Biochemist: The target is the RNA polymerase sigma-70 region 2 domain-containing protein from Ruminococcus gnavus, and the binder is a nanobody. Each chain is numbered sequentially from its first residue, not by an antibody scheme.

Target sequence: MMSKDTDDIKLIKKAIRGNSTAYGYLIEKHRTYLYKMAFLYTKNEQDALDVVGDTVLKGYLQIKTRLCFRHGLHEC

Starting nanobody: QVQLQESGGGLVQPGGSLRLSCAASGDISSILFVGWYRQSPGKQRELVATIFSGGSTRHVYSVKGRFTISRENAKNAWYLQMNSLKPEDTGVYYCHAFSFPGSHSWGQGTQVTVSS

Here is the predicted structure of the unmutated complex.
């Protein structure tokens, strides 16, 4: 397994457990890819930035929800 | 590094209006989105509205039509215009920015109290 894939697995595990710093590193590591894919889809720089932003926000909020559910907090 | 400072909170009667301001300093060119959150007494901090660097906005259902998030690029500032305020809107309002490289910044919060 390449060391790049191993580093991502470690960051993903930390992020899923609610580590927002690890989530930030994971997103930064892939920011160019995220933007390129968004731009290929939207063909517009501003729309691509919005798609990337929306994707990052949704991921952040889902991590918070999983943490609250895992710890028995129903209304996080 | 981005530093955020909220202002504009206060005491207001039901039906009133307030405008919250969030001033940013530091590397604001790397901000991907800014959001307003609120924390009511006894509750968790919740997202209220978001504006993305490309200009799109999102508002949660409970404030749609009453609150508007906006940005003034010339002043490096973001705003939350709050109209038709209700007692349920009472809480501490926080400005949040997500910026590359993958960091979160929060302001100190500003109190909004809606009461007769």
């Amino acid at each position: 397994m390449m060391s790049k894939d191993t580093d991502d697995i470690k960051l993903i595990k930390k992020a899923i457990r609610g580590n927002s710093t690890a989530y930030g590193y994971l997103i930064e590591k892939h920011r160019t890819y995220l933007y390129k894919m968004a731009f290929l889809y939207t063909k517009n720089e501003q729309d691509a930035l919005d798609v990337v932003g929306d994707t990052v926000l949704k991921g952040y909020l889902q991590i918070k929800t999983r943490l609250c559910f895992r710890h028995g907090l129903h209304e996080c | 590094q981005v530093q955020l400072q909220e202002s504009g909170g206060g005491l207001v009667q039901p039906g009133g209006s307030l405008r919250l301001s969030c001033a940013a300093s530091g590397d604001i060119s790397s901000i991907l989105f800014v959001g307003w959150y609120r924390q009511s007494p006894g509750k968790q901090r919740e997202l209220v509205a978001t504006i993305f660097s490309g200009g799109s906005t999102r508002h949660v259902y409970s404030v749609k039509g009453r609150f508007t998030i906006s940005r003034e690029n010339a002043k490096n500032a973001w705003y939350l215009q709050m109209n038709s305020l209700k007692p349920e809107d009472t809480g501490v309002y926080y400005c949040h920015a997500f910026s590359f490289p993958g960091s979160h910044s929060w302001g100190q919060g500003t109190q909004v109290t809606v009461s007769s």

Structural biologist: Every structure here, and every change in binding, is computed by a structure prediction model; none of it is measured.

Biochemist: Take S56D first. The binder's Ser56 sits in CDR2, where both its backbone and its side chain hydrogen-bond to the target's Asp50. What does an acid do there?

Structural biologist: S56D is predicted to impair binding severely, so the starting design stays the best. Ser56 is small and polar, and it suits a spot beside an acid. The replacement sets a second negative charge near the target's Asp50, and repulsion is the likely reason for the loss. The model finds no reliable pose for this variant, so its new contacts can't be read.

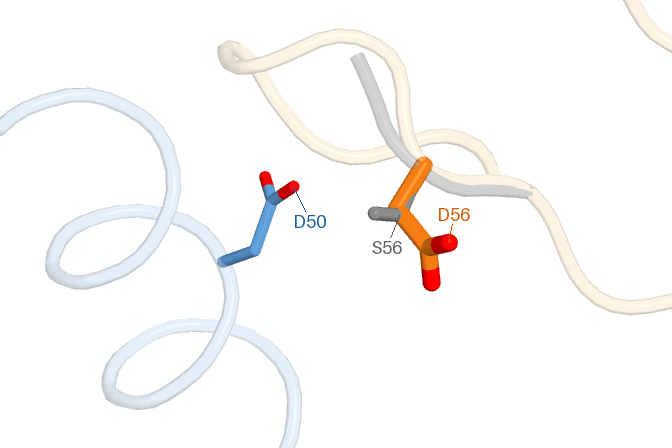
S56D laid onto the earlier design's pose, with the old side chain in gray, the new one in orange and the target's Asp50 in blue. Only one of the repeated predictions is pictured each time, with dashes for its possible hydrogen bonds; the text follows the consensus of the predictions, so the two can differ.

Biochemist: The next variant pairs S56G with F100W. The first strips the side chain from that same CDR2 position. The second enlarges an aromatic residue in CDR3 that packs on the target's Ile27, Glu28 and Arg31. How does the pair fare?

Structural biologist: Predicted binding is improved, and both replacements are carried forward. The binder's Gly56 keeps the backbone hydrogen bond to the target's Asp50 but gives up the side-chain one. Trp100 rests on the same three target residues as Phe100 did. The larger aromatic surface may help, but that is an inference, and the two changes were made together, so neither can take the credit.

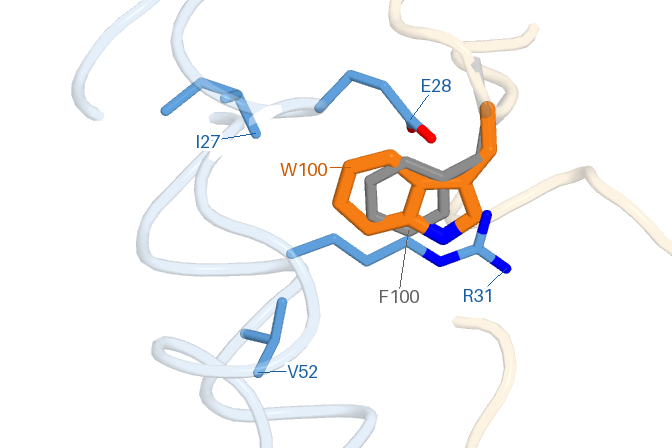
F100W, shown with the target's Ile27, Glu28, Arg31 and Val52.

Biochemist: Now F98I with P101N, both in CDR3. In the best design so far, the binder's Phe98 packs on the target's Val56, and Pro101 packs on its Glu28. What happens when one becomes a branched aliphatic and the other a polar amide?

Structural biologist: Predicted affinity is essentially unchanged, so this variant is not adopted. Ile98 moves its packing from the target's Val56 to Tyr60, and the binder's His96 now packs on Tyr60 as well. Against that, Asn101 makes only slight contact with the target's Gly24 and Glu28, while Trp100 no longer packs on Ile27 or Glu28. Gains and losses may simply cancel.

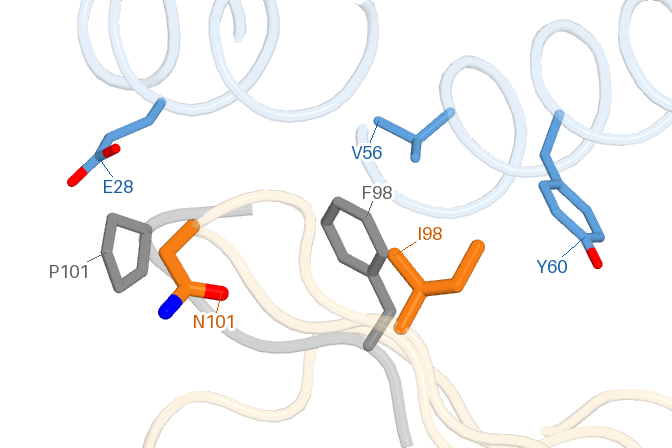
F98I and P101N, shown with the target's Glu28, Val56 and Tyr60.

Biochemist: Back to CDR2, with S53H and G55H together. The binder's Ser53 lies at the margin, lightly touching the target's Gln46, Leu49 and Asp50. Gly55 gives a backbone hydrogen bond to Asp50. Can two histidines take their places?

Structural biologist: The calculation strongly disfavors the pair, and the best design so far is kept. No dependable pose emerges, so the fate of the Gly55 hydrogen bond is unknown. Both replacements are much bulkier than the residues they displace, but the contacts don't show whether that is the cause, or which histidine matters more.

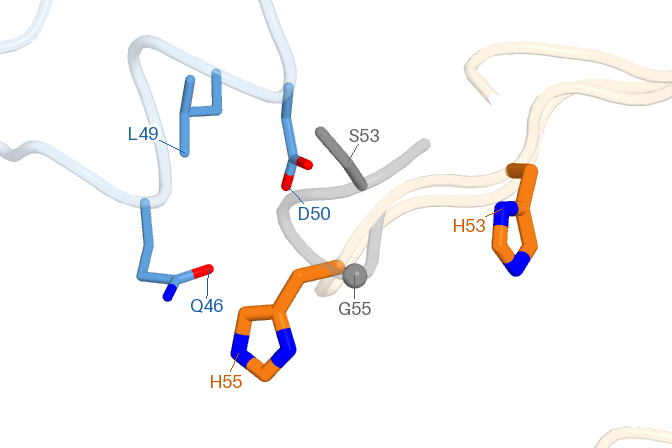
S53H and G55H, shown with the target's Gln46, Leu49 and Asp50.

Biochemist: What about G55Y with G102L? That puts a large aromatic at the same CDR2 glycine and an aliphatic side chain at a CDR3 glycine that grazes the target's Gly24 and Glu28.

Structural biologist: A large predicted loss, so neither replacement is kept. Once again the model can't place the binder with confidence. Both glycines gain a sizeable hydrophobic side chain, but the contacts offer no explanation, and the pairing hides which change does the damage.

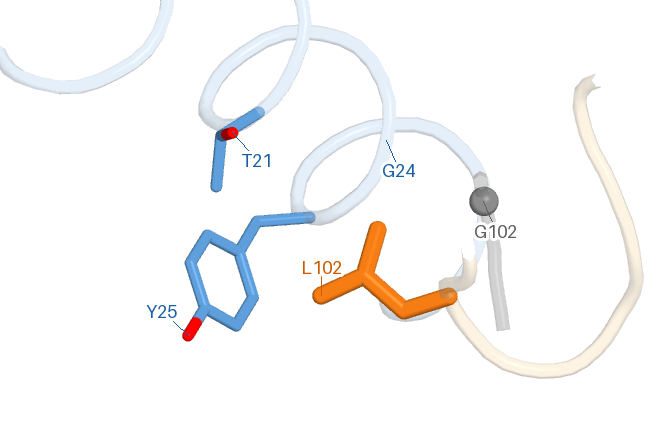
G102L, shown with the target's Thr21, Gly24 and Tyr25.

Biochemist: Next come G54Y and R58L, both in CDR2. The binder's Gly54 makes a backbone hydrogen bond to the target's Asp50. Arg58 forms a salt bridge with the target's Asp54, though it also lies close to the like-charged Lys58 of the target. What does the model make of the double change?

Structural biologist: It is predicted to impair binding badly, and the best design so far stands. Leucine carries no charge, so it cannot form the salt bridge to the target's Asp54; that probably contributes. How much G54Y adds is unclear, because the two were not separated and no trustworthy pose is available.

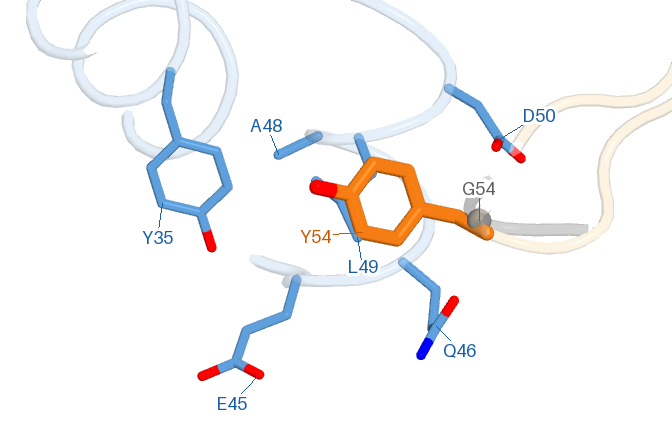
G54Y laid onto the earlier design's pose, with the target's Tyr35, Glu45, Gln46, Ala48, Leu49 and Asp50.

Biochemist: Turn to CDR1, with L32F and F33E. The binder's Leu32 packs on the target's Gly53 and Val56, and Phe33 packs on Gly53, Val56 and Leu57. One replacement stays hydrophobic and the other brings in a charge. What is the result?

Structural biologist: Predicted affinity decreases sharply, so both original residues remain. The model gives no confident placement. A negative charge suits a surface built from the target's Val56 and Leu57 poorly, which makes F33E a plausible source of trouble. L32F came along with it, though, so that stays an inference.

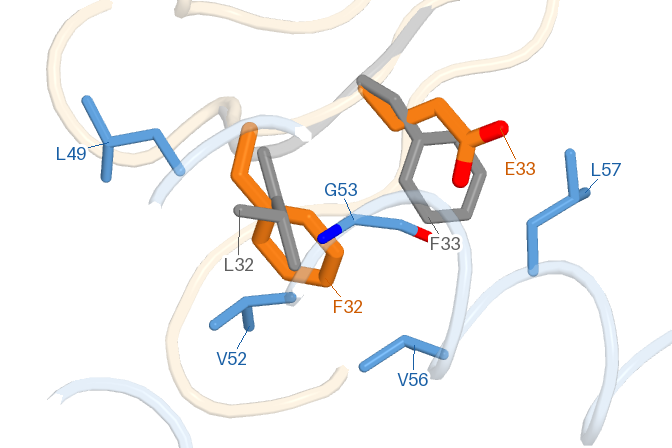
L32F and F33E laid onto the earlier design's pose, with the target's Leu49, Val52, Gly53, Val56 and Leu57.

Biochemist: P101G is a single change in CDR3. The binder's Pro101 packs on the target's Glu28, and glycine has no side chain to do that. Where does this leave the loop?

Structural biologist: The calculation favors it, and P101G joins the best design so far. The binder's Gly101 swaps side-chain packing for a backbone hydrogen bond to the target's Glu28. Elsewhere in CDR3, His96 now hydrogen-bonds to and packs on the target's Tyr60, and Phe98 packs on Tyr23. These added contacts plausibly outweigh the lost proline packing. Since this is the only change, the predicted gain belongs to it.

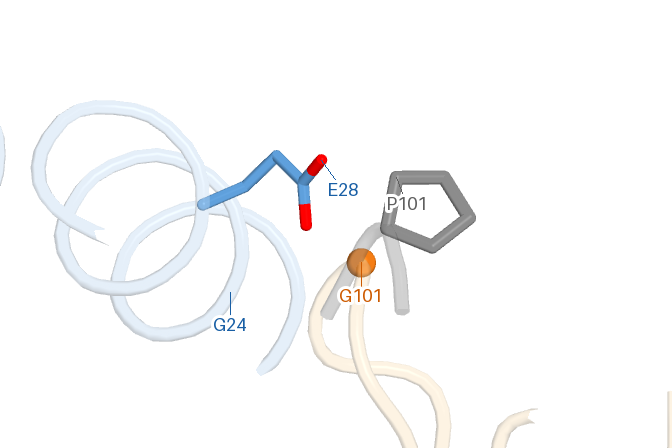
P101G, shown with the target's Gly24 and Glu28.

Biochemist: And G101D, at the same position? The binder's Gly101 now holds that backbone hydrogen bond to the target's Glu28, and aspartate would add a negative charge.

Structural biologist: Predicted binding is about the same, so glycine stays. Asp101 loses the backbone hydrogen bond and only lightly touches the target's Gly24, Glu28 and Arg31. The binder's His96 loses its hydrogen bond to the target's Tyr60, His104 stops packing on that tyrosine, and Trp100 stops packing on Ile27. With so many contacts gone, a loss might be expected. Attraction to the target's Arg31 may offset some of it, despite the like charge of Glu28.

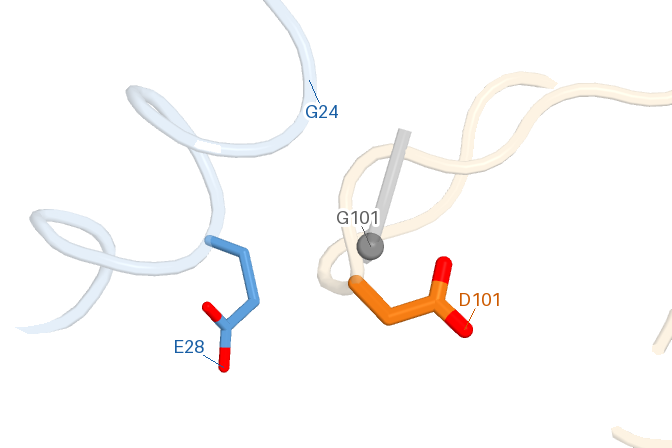
G101D, shown with the target's Gly24 and Glu28.

Biochemist: The following variant joins G54Y to W100D. The binder's Gly54 still hydrogen-bonds through its backbone to the target's Asp50, and Trp100 packs on Ile27, Arg31 and Val52. What becomes of binding?

Structural biologist: There is a steep predicted loss, and the variant is dropped. Aspartate is small and charged, so it cannot replace tryptophan's broad packing on the target's Ile27 and Val52, which is one likely cost. The share due to G54Y can't be isolated, and no reliable pose is there to help.

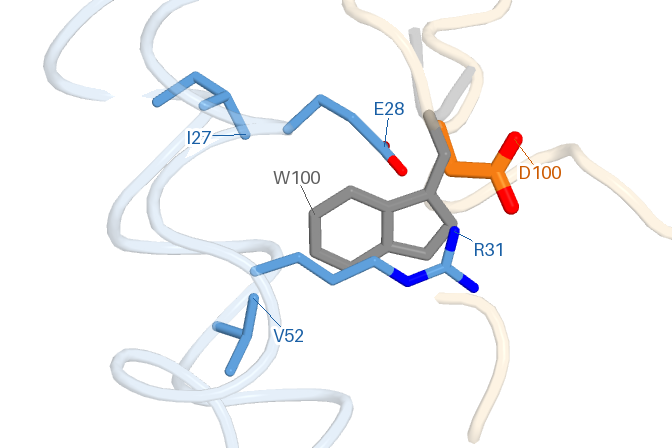
W100D laid onto the earlier design's pose, with the target's Ile27, Glu28, Arg31 and Val52.

Biochemist: Consider F52D and G54D, which bring two acids into CDR2. The binder's Phe52 packs on the target's Asp50, Gly53, Asp54 and Leu57, right beside Gly54.

Structural biologist: The pair is heavily disfavored by the calculation, leaving the best design so far as it was. The target already presents Asp50 and Asp54 here, so two more negative charges probably repel it. Phe52's packing is also at stake. The model settles on no clear pose, and the two effects can't be divided.

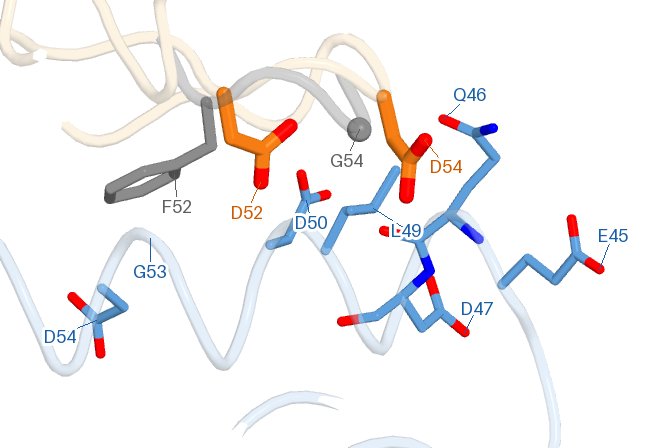
F52D and G54D laid onto the earlier design's pose, with the target's Glu45, Gln46, Asp47, Leu49, Asp50, Gly53 and Asp54.

Biochemist: S53I and G55Y come next. The binder's Ser53 is still a marginal residue, and Gly55 still offers its backbone hydrogen bond to the target's Asp50. How does this combination do?

Structural biologist: No real change in predicted affinity, so it is not carried forward. The binder's Tyr55 keeps the backbone hydrogen bond and also packs on the target's Gln46, Leu49 and Asp50, while Ile53 finds no steady partner. The whole pose shifts. The binder's Phe33 packs on the target's Tyr60, Tyr37 hydrogen-bonds to Tyr60, and Thr57 adds a backbone hydrogen bond to Asp50. In exchange, Phe33 leaves the target's Gly53, Gly54 loses its hydrogen bond to Asp50, and His96 loses the one to Tyr60. The trade looks roughly even. It also shows that tyrosine at binder position 55 is not ruinous in every context.

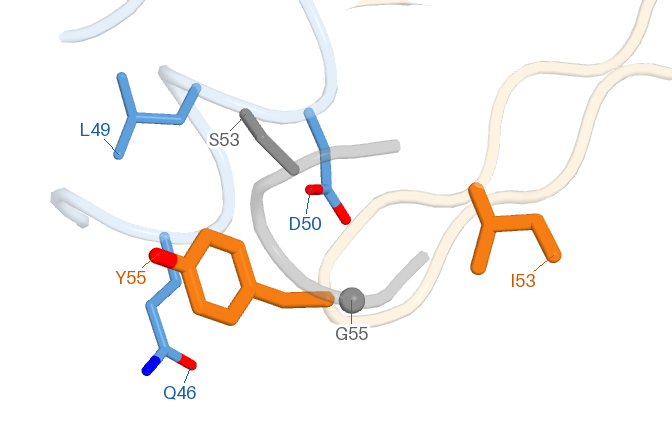
S53I and G55Y, shown with the target's Gln46, Leu49 and Asp50.

Biochemist: What does G102S do alone? The binder's Gly102 brushes the target's Ser20 and Gly24 from CDR3.

Structural biologist: Predicted binding is unchanged, and glycine is retained. The small serine side chain packs on the target's Tyr25, but the binder's His104 no longer packs on Tyr60. One modest contact seems to replace another.

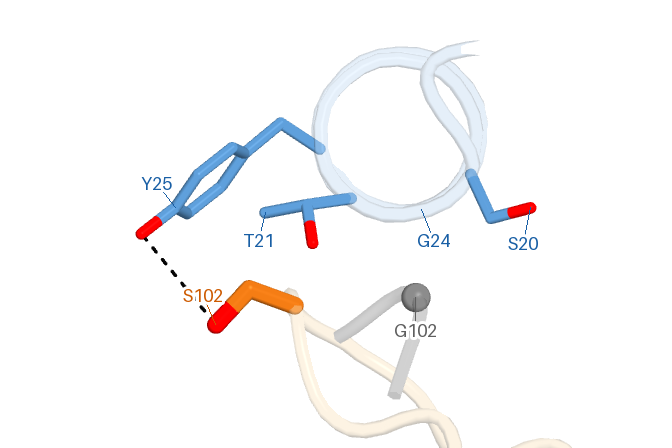
G102S, shown with the target's Ser20, Thr21, Gly24 and Tyr25.

Biochemist: F52R tests the CDR2 phenylalanine by itself. With the target's Asp50 and Asp54 nearby, arginine has the opposite charge. Does that pay?

Structural biologist: No; predicted affinity decreases greatly, and Phe52 stays. The opposite charge evidently does not make up for losing phenylalanine's hydrophobic packing, which includes the target's Leu57. That is an inference, as the model yields no dependable pose for the arginine.

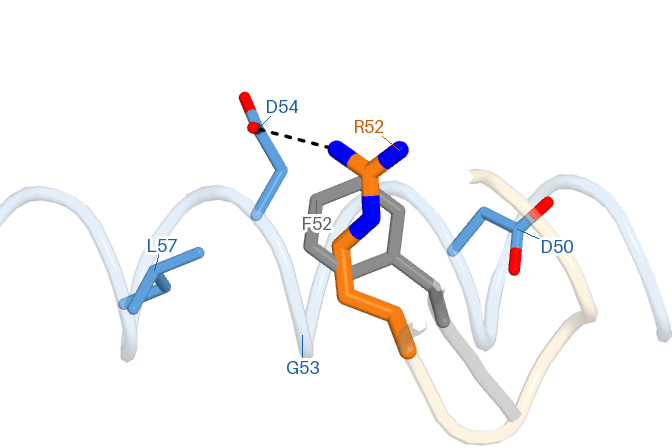
F52R, shown with the target's Asp50, Gly53, Asp54 and Leu57.

Biochemist: F52W keeps an aromatic at that position but makes it larger. How is it judged?

Structural biologist: It too is predicted to impair binding severely, so Phe52 is kept. The binder's Trp52 still packs on the target's Asp50, Gly53 and Asp54, and its side chain hydrogen-bonds to the backbone of Gly53. It loses the packing on Leu57, though. In CDR3, His96 gives up its hydrogen bond to the target's Tyr60, and Phe98 its packing there. Tryptophan may be too large for this site, though the contacts alone hardly account for so big a drop.

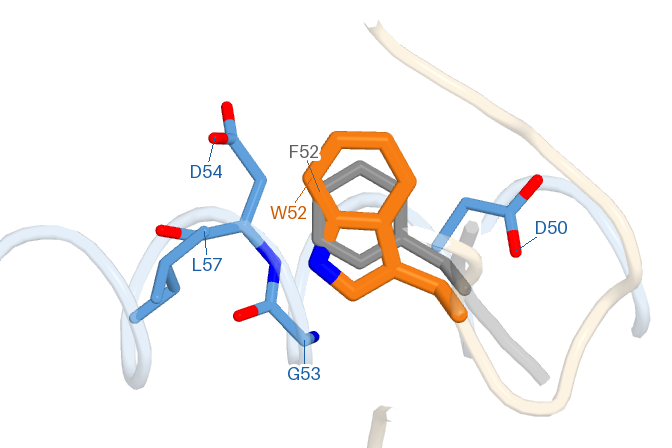
F52W, shown with the target's Asp50, Gly53, Asp54 and Leu57.

Biochemist: W100E and G101Q alter neighboring CDR3 residues. The binder's Trp100 packs on the target's Ile27, Arg31 and Val52, and Gly101 hydrogen-bonds through its backbone to Glu28. Glutamate could pair with that arginine. What is the verdict?

Structural biologist: A large predicted loss, and neither replacement is adopted. Glu100 does form a salt bridge with the target's Arg31, but its packing on Ile27 and Val52 is gone. Gln101 packs on Glu28 without the backbone hydrogen bond. The binder's His96 and Phe98 also lose contacts with the target's Tyr60. One salt bridge probably cannot repay the lost hydrophobic packing, though the two replacements aren't separated.

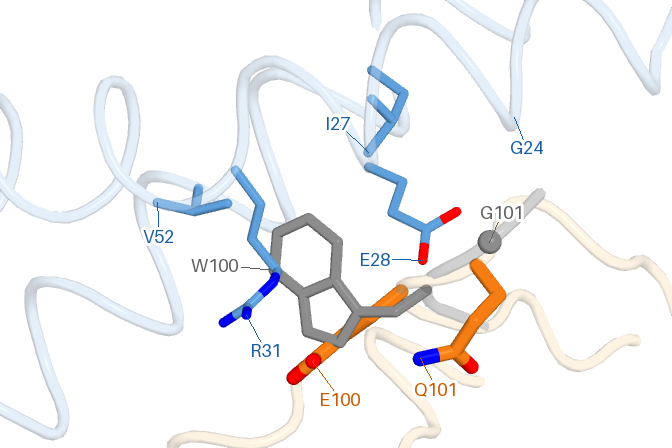
W100E and G101Q, shown with the target's Gly24, Ile27, Glu28, Arg31 and Val52.

Biochemist: Then F98Y with H104D, again in CDR3. The binder's Phe98 packs on the target's Tyr23, Val56 and Tyr60, and His104 packs on Ser20 and Tyr60. What do a new hydroxyl and a new acid bring?

Structural biologist: Predicted binding is improved, and both changes enter the best design so far. Tyr98 keeps all three of its predecessor's partners. Asp104 hydrogen-bonds to the target's Tyr60 and still packs on it, while giving up Ser20. The binder's Leu32 loses its packing on Gly53. The new polar contact with Tyr60 may explain the gain, but no variant tests either replacement alone.

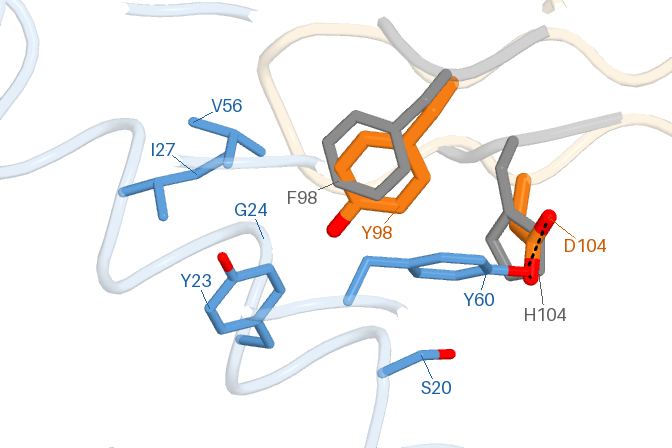
F98Y and H104D, shown with the target's Ser20, Tyr23, Gly24, Ile27, Val56 and Tyr60.

Biochemist: Which design finishes as the overall best, and how does it differ from the start?

Structural biologist: It is this last variant, which carries S56G, F98Y, F100W, P101G and H104D. It is predicted to bind far better than the starting design, although the model is only moderately confident in the interface.

Final nanobody: QVQLQESGGGLVQPGGSLRLSCAASGDISSILFVGWYRQSPGKQRELVATIFSGGGTRHVYSVKGRFTISRENAKNAWYLQMNSLKPEDTGVYYCHAYSWGGSDSWGQGTQVTVSS

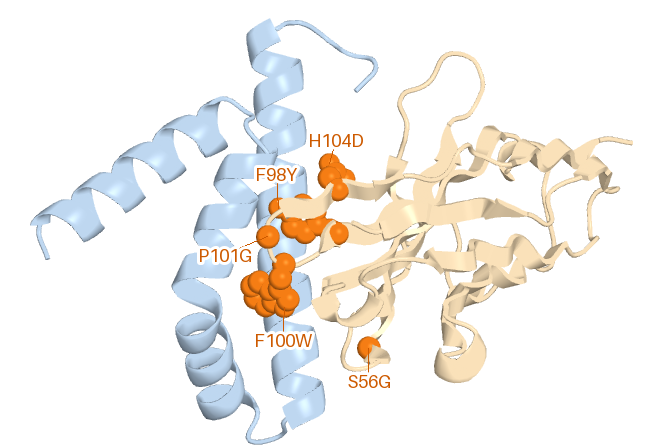
The whole final complex, with the target in pale blue, the binder in pale orange and the side chains that differ from the start as orange spheres.

Biochemist: So what does this target want from a binder?

Structural biologist: The predictions favor a hydrophobic core flanked by precise polar contacts. Binder position 52 is the clearest case: phenylalanine is preferred, since arginine and tryptophan each cause a large predicted loss on their own. Leu32 and Phe33 supply more hydrophobic packing against the target's Val56, and Phe33 also reaches Leu57. A charge at 33 looks unwise, though it was tried only alongside L32F.

Biochemist: And the rest of CDR2?

Structural biologist: Binder residues 54, 55 and 56 all offer backbone hydrogen bonds to the target's Asp50. Small residues suit 56, and an acid there is strongly disfavored. Glycine is the safer choice at 54, where every replacement fared badly, but always with a partner change. Position 55 is less settled, because tyrosine failed in one pair and was neutral in another. Keeping Arg58 for its salt bridge to the target's Asp54 is sensible, if not proven by a separate test.

Biochemist: What should CDR3 provide?

Structural biologist: A broad aromatic at 100, to pack on the target's Ile27, Arg31 and Val52; acids there appear only in badly disfavored pairs. Glycine at 101 is better than proline and gives a backbone hydrogen bond to the target's Glu28, while aspartate is merely neutral. At 102, glycine and serine are equivalent. An aromatic at 98 fits against the target's Tyr23, Val56 and Tyr60, and His96 and Asp104 add polar contacts to Tyr60, though the benefit of Tyr98 and Asp104 is known only for the two together. Above all, the predictions advise against adding negative charge near the target's Asp50 and Asp54, or trading hydrophobic packing for a single charged contact.